The PPIase FKBP-type domain of mouse FKBP10 posed a problem of mixed chemistry: how to fit an aromatic pocket that also carries polar groups. The target's Y6, Y8, F18, Y28, Y64 and F81 supplied rings and hydroxyls. Around them lay a charged edge at R24, a loop from G35 to I38, and another from Y69 to V72.

Target sequence: SDFVRYHYNGTLLDGTAFDNSYSRGGTYDTYIGSGWLIKGMDQGLLGMCPGEKRKIIIPPFLAYGEKGYGTVIPPQASLVFYVLLLDVH

The starting binder was a 119-residue nanobody: QVQLVETGGGLVQPGGSLRLSCAASGFTFRFFDIGWARQVPGKGLEWVSRIILPNNIYYQDSVKGRFTISRDNAKSTVYLQMNSLKPEDTAVYYCAKSSIQQRPDKTLWGQGTQVTVSS

Computed backbone of the complex, before any changes:
């Protein structure tokens, strides 16, 4: 598994924003391919190179399904992540 | 080492108040969603309240208006102010660290603090 740093903007399919790394004040730093990320994100980041931008669309069964996430992600929502990968270690 | 340490539980009469604290260490606190869940006897864990960044706060319906969650990023601490306590609030309360991109089974839990509401 690789340790990555990336910027992201997350929205629902209708464009409603739920999160972004810039408002949190830094990159999201995590391991990929080791089961830490929701499945859709873990799969969607595979093969990205430093400097690459990618739009990742995640269906509910690869994200939060019927439960959602607090009040931010409703049940059965697809997620859209716009990712800028900064580096891989 | 990554840790969450809850304090402030105890025995209180119905109608009373408690303030729970959760001290966090070993990770960049401001970057993660933090919340409180409770273990109700005979049931699984249920979320009580969550602060989902940047400014979304969730409360379970049964605690709305009685409980208030807050966080102090400078102190790496999250609080749960519990007012108008009822016997039904009796549970072990756990602090939790999560992220919207992280799988639910990777949520980090503290050791828990017992809250008992009884005459």
């Amino acid at each position: 598994s690789d340790f990555v740093r990336y910027h992201y903007n997350g929205t629902l399919l209708d464009g409603t924003a739920f999160d972004n790394s810039y408002s949190r004040g830094g990159t999201y730093d995590t391991y990929i391919g080791s089961g830490w990320l929701i499945k859709g994100m873990d799969q969607g980041l595979l093969g990205m190179c430093p400097g690459e931008k990618r739009k990742i669309i995640i269906p509910p069964f690869l994200a939060y399904g019927e439960k959602g996430y607090g009040t931010v992600i409703p049940p059965q929502a697809s997620l859209v992540f716009y990712v800028l990968l900064l580096d891989v270690h | 080492q990554v840790q969450l340490v809850e304090t402030g539980g105890g025995l209180v009469q119905p109608g009373g108040s408690l303030r729970l604290s959760c001290a966090a260490s070993g990770f960049t606190f401001r970057f993660f969603d933090i919340g409180w869940a409770r273990q109700v006897p005979g049931k699984g864990l249920e979320w009580v309240s969550r602060i989902i960044l940047p400014n979304n706060i969730y409360y379970q319906d049964s605690v709305k208006g009685r409980f208030t969650i807050s966080r102090d990023n400078a102190k790496s601490t999250v609080y749960l102010q519990m007012n108008s306590l009822k016997p039904e609030d009796t549970a072990v309360y756990y602090c939790a660290k999560s992220s919207i991109q992280q799988r639910p089974d990777k949520t980090l839990w503290g050791q828990g603090t017992q809250v008992t509401v009884s005459s």

Numbering runs sequentially along each chain rather than by an antibody scheme. All structures and effects on binding were computed, and none was measured.

In the starting model, the binder's CDR3 reached into the pocket, its CDR1 lay along target R24 to Y28, and its CDR2 met the target's Y69 loop. Each step made one or two swaps in the working design, the best binder up to that point, and was compared with it.

Step 1 paired N56S in CDR2 with Q101H in CDR3. According to the prediction, the pair made the binder worse at holding the target, and it was dropped. Binder N56 had rested against target V72. Binder Q101 had sat among target Y6, Y8, Y28 and F81, hydrogen-bonding to Y6 and, backbone to backbone, to I38. The variant could not be placed reliably, and neither swap could be blamed alone.

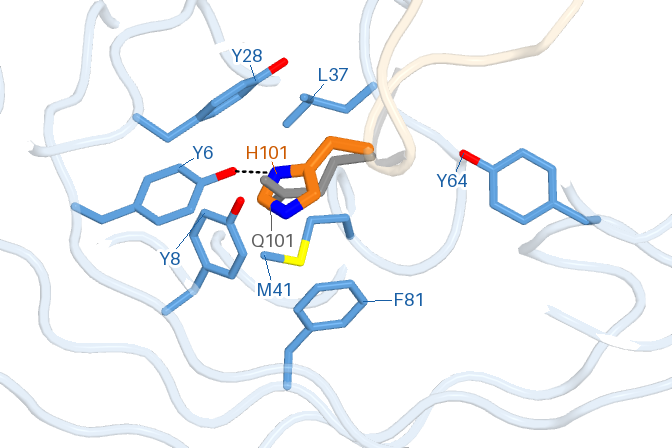
Q101H among target Y6, Y8, Y28 and F81, with the old side chain gray, the new one orange and target residues blue. Here and below, any dashes link polar atoms that lie close in one sampled model; the text goes by what most predictions agree on, which may be fewer bonds.

Step 2 made I100P in CDR3, and predicted binding improved greatly. Isoleucine had lain against target F18, D19, Y69 and I73, with a backbone hydrogen bond to Y64. Proline kept all but the I73 contact, while binder R30 gained bonds to the backbone of target G26 and T27. Proline's ring restricts the main chain, so it may have held the loop in a shape suited to the pocket. I100P entered the working design.

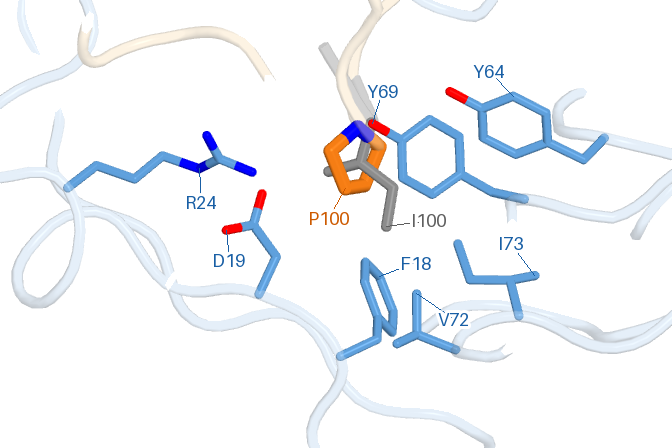
I100P beside target F18, D19, Y64, Y69 and I73.

Step 3, K97M at the base of CDR3, brought a decline in expected affinity from the working design. Lysine had only grazed target W36, and the uncharged methionine found no lasting partner. Binder R30 shifted its side-chain hydrogen bonds from the backbone of target G26 and T27 to that of R24 and G25. The local contacts did not explain the loss. K97 stayed.

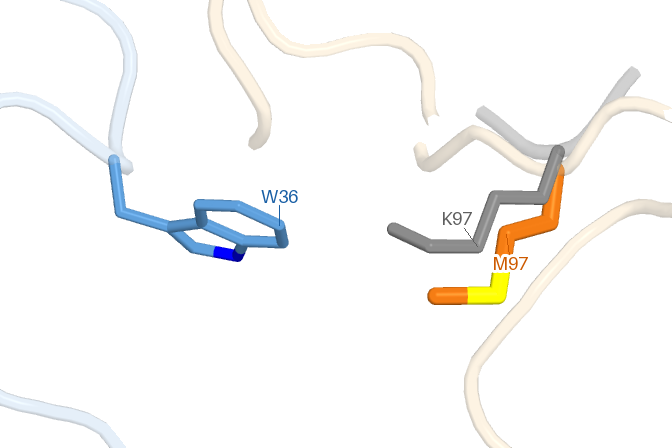
K97M near target W36.

Step 4 tried R103P in CDR3, and its computed effect on binding was favorable. Arginine had stretched across target G35, L37, I38 and K39, with hydrogen bonds to the backbone of G35 and W36. Proline touched just L37 and I38, and binder Q102 gained a bond to target Y28. A rigid, nonpolar ring against these aliphatic residues apparently outweighed the lost bonds. R103P was carried forward alongside I100P.

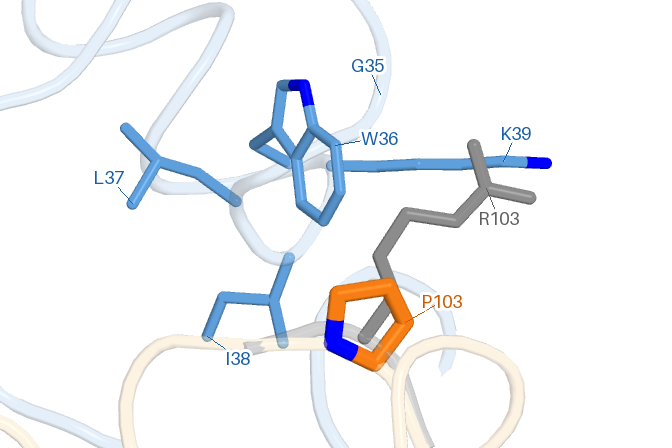
R103P along the target loop from G35 to K39.

Step 5 was D33K in CDR1, which the model said severely weakened the interface. Aspartate had formed a salt bridge with target R24 and both touched and hydrogen-bonded to Y69. No trustworthy pose emerged for the variant. Reversing the charge would remove the salt bridge and set a cation near the arginine, a likely reason for the loss. D33 was retained.

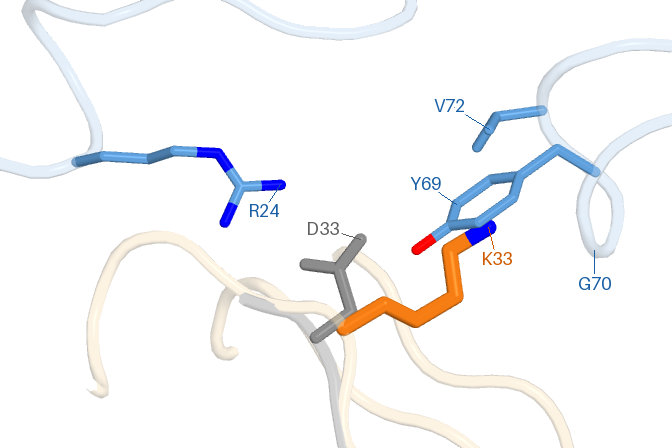
D33K laid onto the earlier design's pose, near target R24 and Y69.

Step 6 made F31Y in CDR1, leaving the binder no better or worse at holding the target in the prediction. Both rings lay against target Y28 and D29, and both residues bonded to R24 through their backbone. The added hydroxyl reached the backbone of target D29, but that bond may only have repaid the cost of leaving water. The working design kept F31.

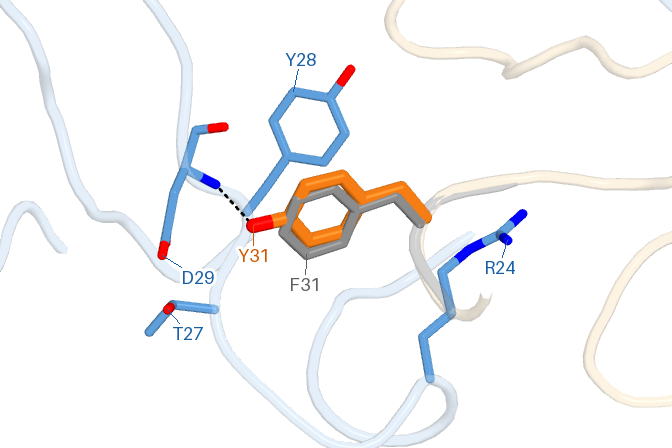
F31Y beside target R24, T27, Y28 and D29.

Step 7 tested R30V in CDR1, and modelled binding held steady. Arginine had covered target R24 to G26 and bonded to the backbone of T27. Valine retained only the contact and main-chain bond with R24, while binder F31 left target D29 for Y8, S21 and R24. Arginine's charge and reach therefore seemed dispensable here. With nothing gained, the swap was not adopted.

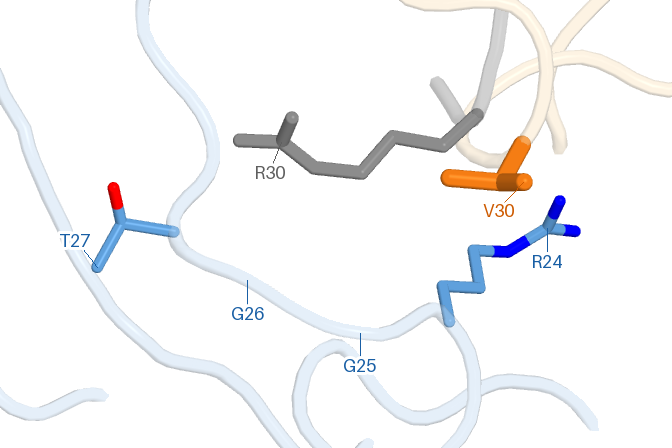
R30V along target R24 to T27.

Step 8 combined R30G with the reversion P100I, and predicted affinity fell below that of the working design. Glycine lost arginine's hold on target R24 to T27. Isoleucine met target F18, D19 and Y69 as proline had and added a backbone bond to Y64, while binder Q101 lost its packing against target Y6. Both swaps allow more backbone motion, and the result agreed with step 2, but their shares could not be separated. Neither was kept.

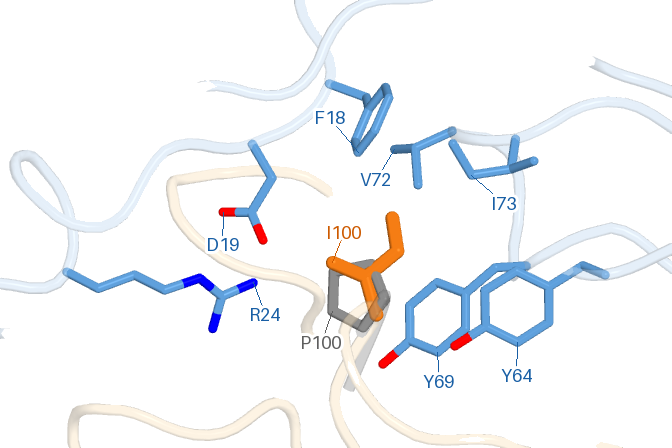
P100I beside target F18, D19, Y64 and Y69.

Step 9 joined F31W in CDR1 to S99N in CDR3, with essentially no computed effect on binding. Tryptophan preserved the contacts with target R24, Y28 and D29 and added a bond to the backbone of T27. Asparagine, like serine, bonded to target Y64 and Y69 through its main chain, which may explain why a different side chain was tolerated. The working design was unchanged.

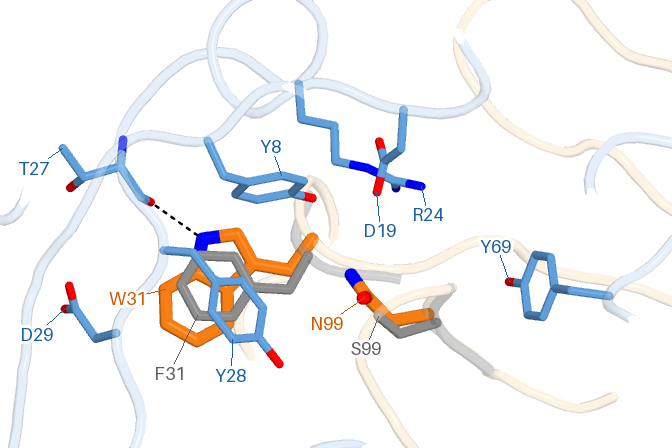
F31W and S99N with target R24, T27, Y28, D29 and Y69.

Step 10, P103D, greatly weakened the modelled interface. Aspartate gained a salt bridge with target K39 and a backbone bond with W36, but gave up proline's contacts with L37 and I38. Binder Q102 also lost its bond to target Y28. As in step 4, polar bonds here appeared to be worth less than a restrained backbone and a snug nonpolar contact. P103 remained.

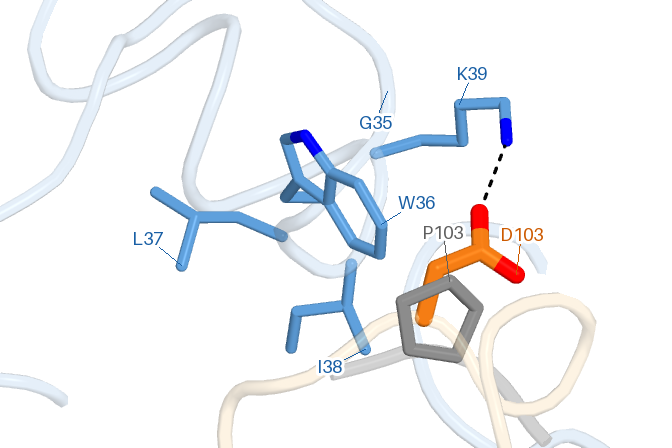
P103D beside target W36, L37, I38 and K39.

Step 11 shortened a CDR3 side chain with Q101N, which was predicted to make the binder worse at holding the target. Asparagine kept the bonds to target Y6 and I38 and added one to Y8, but no longer packed against Y6 or F81. Glutamine's extra methylene probably let it fill the aromatic pocket while still satisfying its amide. The swap was discarded.

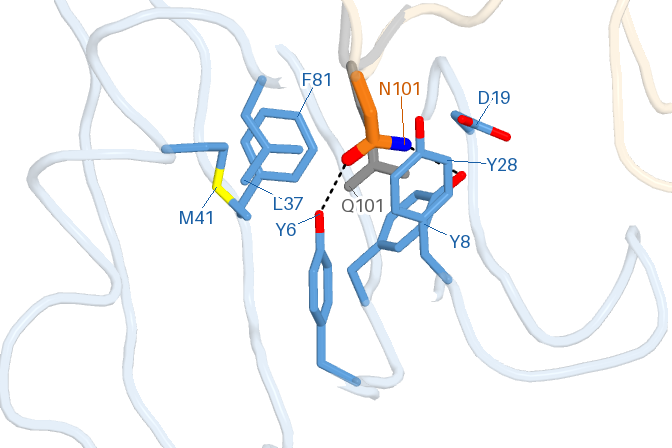
Q101N among target Y6, Y8, Y28 and F81.

Step 12 placed N56Y in CDR2, and predicted binding deteriorated. Asparagine had hydrogen-bonded to target T71 and touched V72; tyrosine did both and also leaned on T71. Across the interface, binder R30 lost target G26 and T27, and binder F31 traded target D29 for G26. The larger ring may have nudged the binder's seating, though its own contacts showed no defect. N56 stayed.

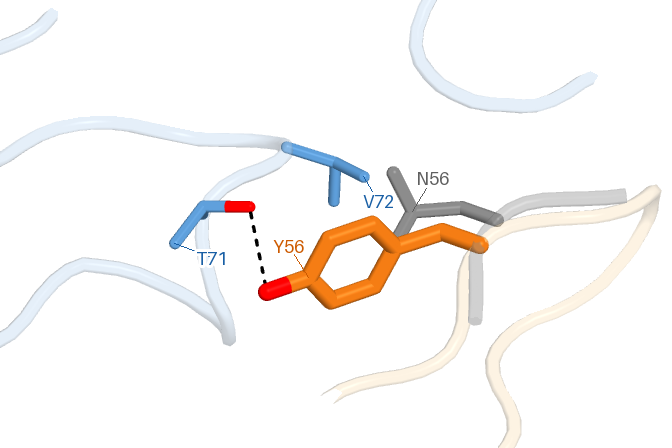
N56Y next to target T71 and V72.

Step 13 was Q101Y, and expected affinity dropped steeply from the working design. Glutamine's fit among target Y6, Y8, Y28 and F81 gave way to a complex too uncertain to interpret. An aromatic pocket might seem to invite another ring, but tyrosine was plausibly too bulky and rigid from this backbone position, just as asparagine seemed too short. Q101 was retained.

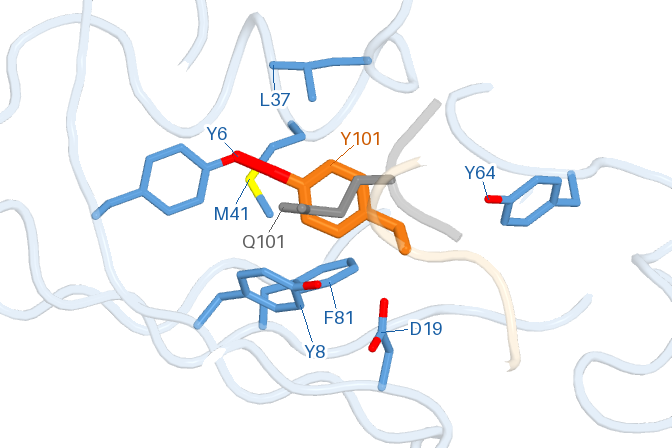
Q101Y among target Y6, Y8, Y64 and F81.

Step 14 tried S98I in CDR3, and the computed effect on binding was strongly unfavorable. Serine had touched target Y69 and hydrogen-bonded to it through both side chain and backbone. Isoleucine still touched Y69 but made neither bond, and the CDR1 contacts rearranged. This spot seemed to suit a small hydroxyl far better than a branched hydrocarbon, and S98 remained.

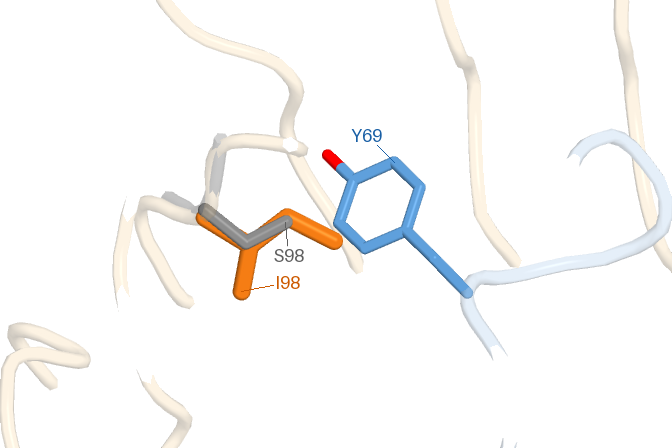
S98I beside target Y69.

Step 15 combined R30W with S99G, and the model said the pair strengthened the interface. Tryptophan covered target R24, G25 and G26 without arginine's hydrogen bonds. Glycine kept the backbone bond to target Y69 but lost the one to Y64. Binder P100 left target F18, binder F31 and F32 gained contact with target R24 and Y28 respectively, and binder L53 bonded to R24 through its backbone. A flat indole can lie well on glycine-rich surface, and G99 may have let CDR3 resettle, but neither swap was tested alone. Both joined the working design.

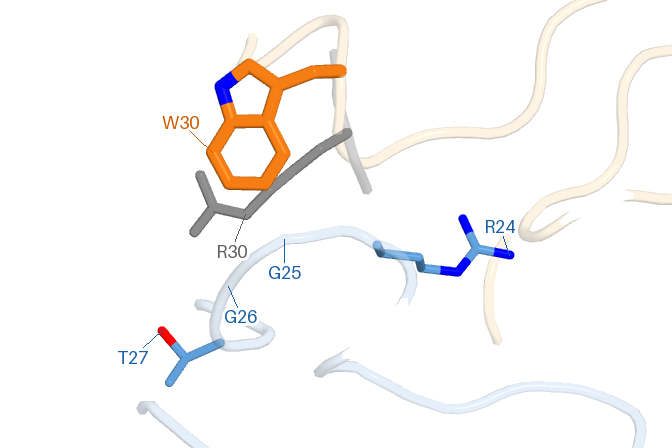
R30W along target R24 to T27.

Step 16 paired Y58N in CDR2 with Q102Y in CDR3. By the prediction, the binder became far worse at holding the target. Binder Y58 had only brushed target T71, and binder Q102 had bonded to target Y64 through its backbone. The variant had no dependable placement. Crowding by a new ring at the pocket was possible, but the loss of Y58 could also have mattered. Both swaps were dropped.

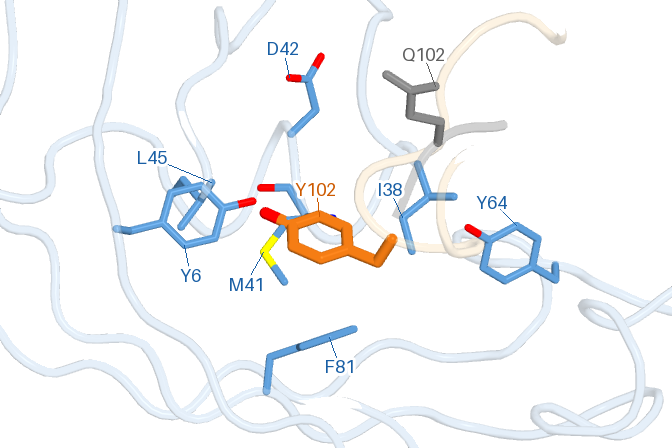
Q102Y laid onto the earlier design's pose, near target Y6, I38, M41, Y64 and F81.

Step 17 made P103N, and modelled binding deteriorated. Asparagine bonded to the backbone of target G35 and W36 and still touched L37, but lost I38. Binder L53 also lost its bond to target R24. Like arginine and aspartate, it offered polar bonds that apparently could not replace proline's rigidity and nonpolar fit. P103 was kept.

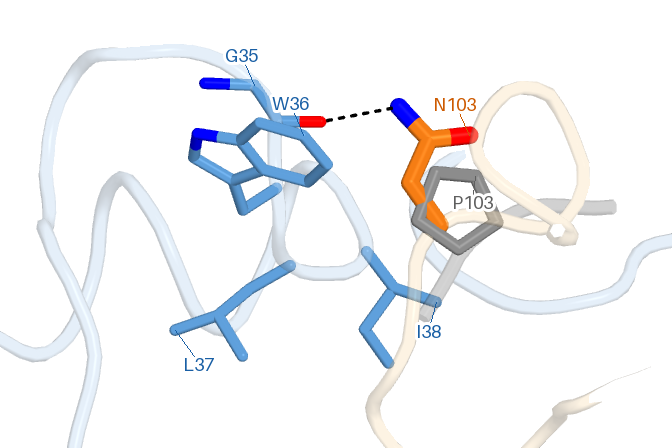
P103N along target G35 to I38.

Step 18, F31I, gave a sharp decline in predicted affinity from the working design. Phenylalanine had lain against target R24, T27 and Y28, with a backbone bond to R24, whereas the isoleucine variant could not be positioned with any certainty. Since tyrosine and tryptophan had been tolerated, the site appeared to need a flat aromatic face more than hydrophobicity alone. F31 stayed.

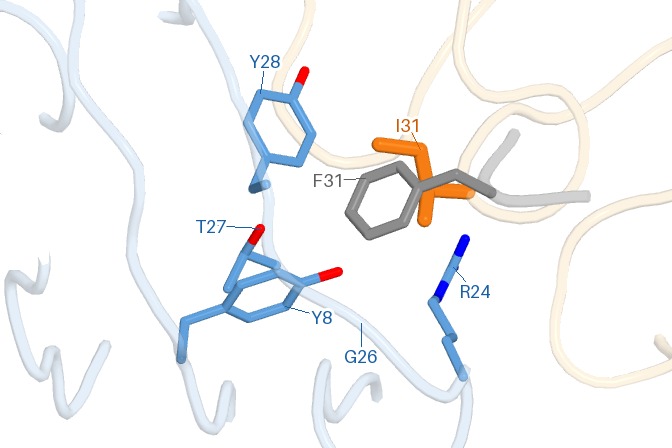
F31I near target R24, T27 and Y28.

Step 19 tested P100I by itself, and its computed effect on binding was highly unfavorable. In this working design, proline lay against target R24 and Y28, with a backbone bond to Y28. Isoleucine returned to target F18, D19, Y69 and I73 and bonded to Y64, while binder W30, F32 and P54 lost touch with target G26, Y28 and S23 respectively. Proline thus seemed to set a loop shape that helped seat the other CDRs, and it was retained.

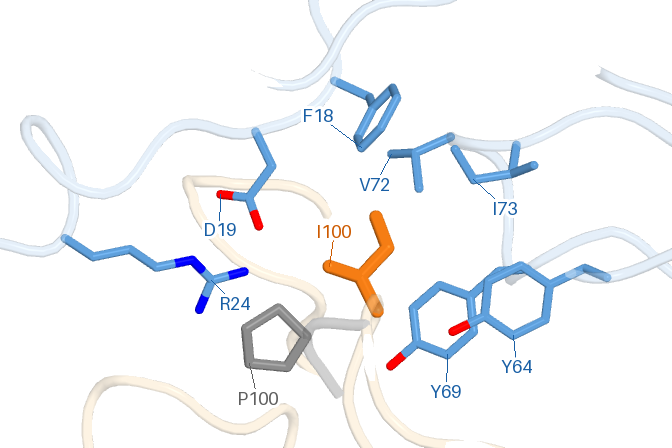
P100I with target F18, D19, R24, Y64, Y69 and I73.

The best design overall came from step 15 and carried R30W, S99G, I100P and R103P. It was predicted to bind far better than the start, and its interface was modelled with confidence.

Final sequence: QVQLVETGGGLVQPGGSLRLSCAASGFTFWFFDIGWARQVPGKGLEWVSRIILPNNIYYQDSVKGRFTISRDNAKSTVYLQMNSLKPEDTAVYYCAKSGPQQPPDKTLWGQGTQVTVSS

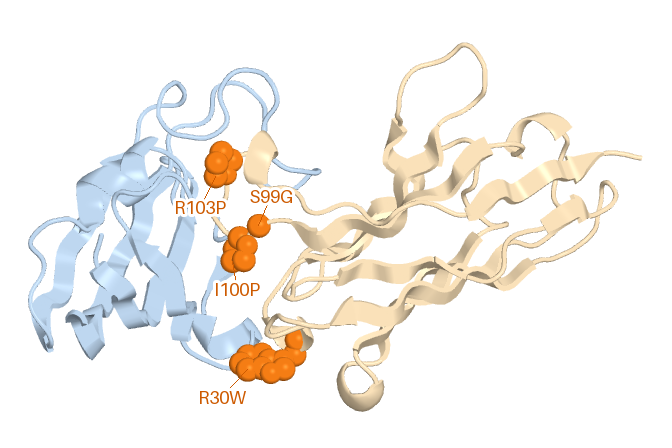
The whole final complex, target pale blue and binder pale orange, with side chains that differ from the start as orange spheres.

Against this target, the predictions favored a CDR3 that set glutamine 101 into the aromatic pocket, flanked by prolines at binder positions 100 and 103, the latter against target L37 and I38. At the rim, they favored a small hydroxyl at binder 98 for target Y69, an acid at binder 33 for target R24 and Y69, and an aromatic ring at binder 31 against target Y28. Binder positions 30 and 99 were more permissive, with tryptophan and glycine favored as a pair.

The predictions argued against a shorter or bulkier residue at binder 101, a positive charge at 33, isoleucine at 31, 98 or 100, tyrosine at 56, methionine at 97, and Y58N together with Q102Y. They also disfavored trading the proline at 103 for polar contacts. Added hydrogen bonds, and even a new salt bridge, did not improve predicted binding when they came at the expense of close fit.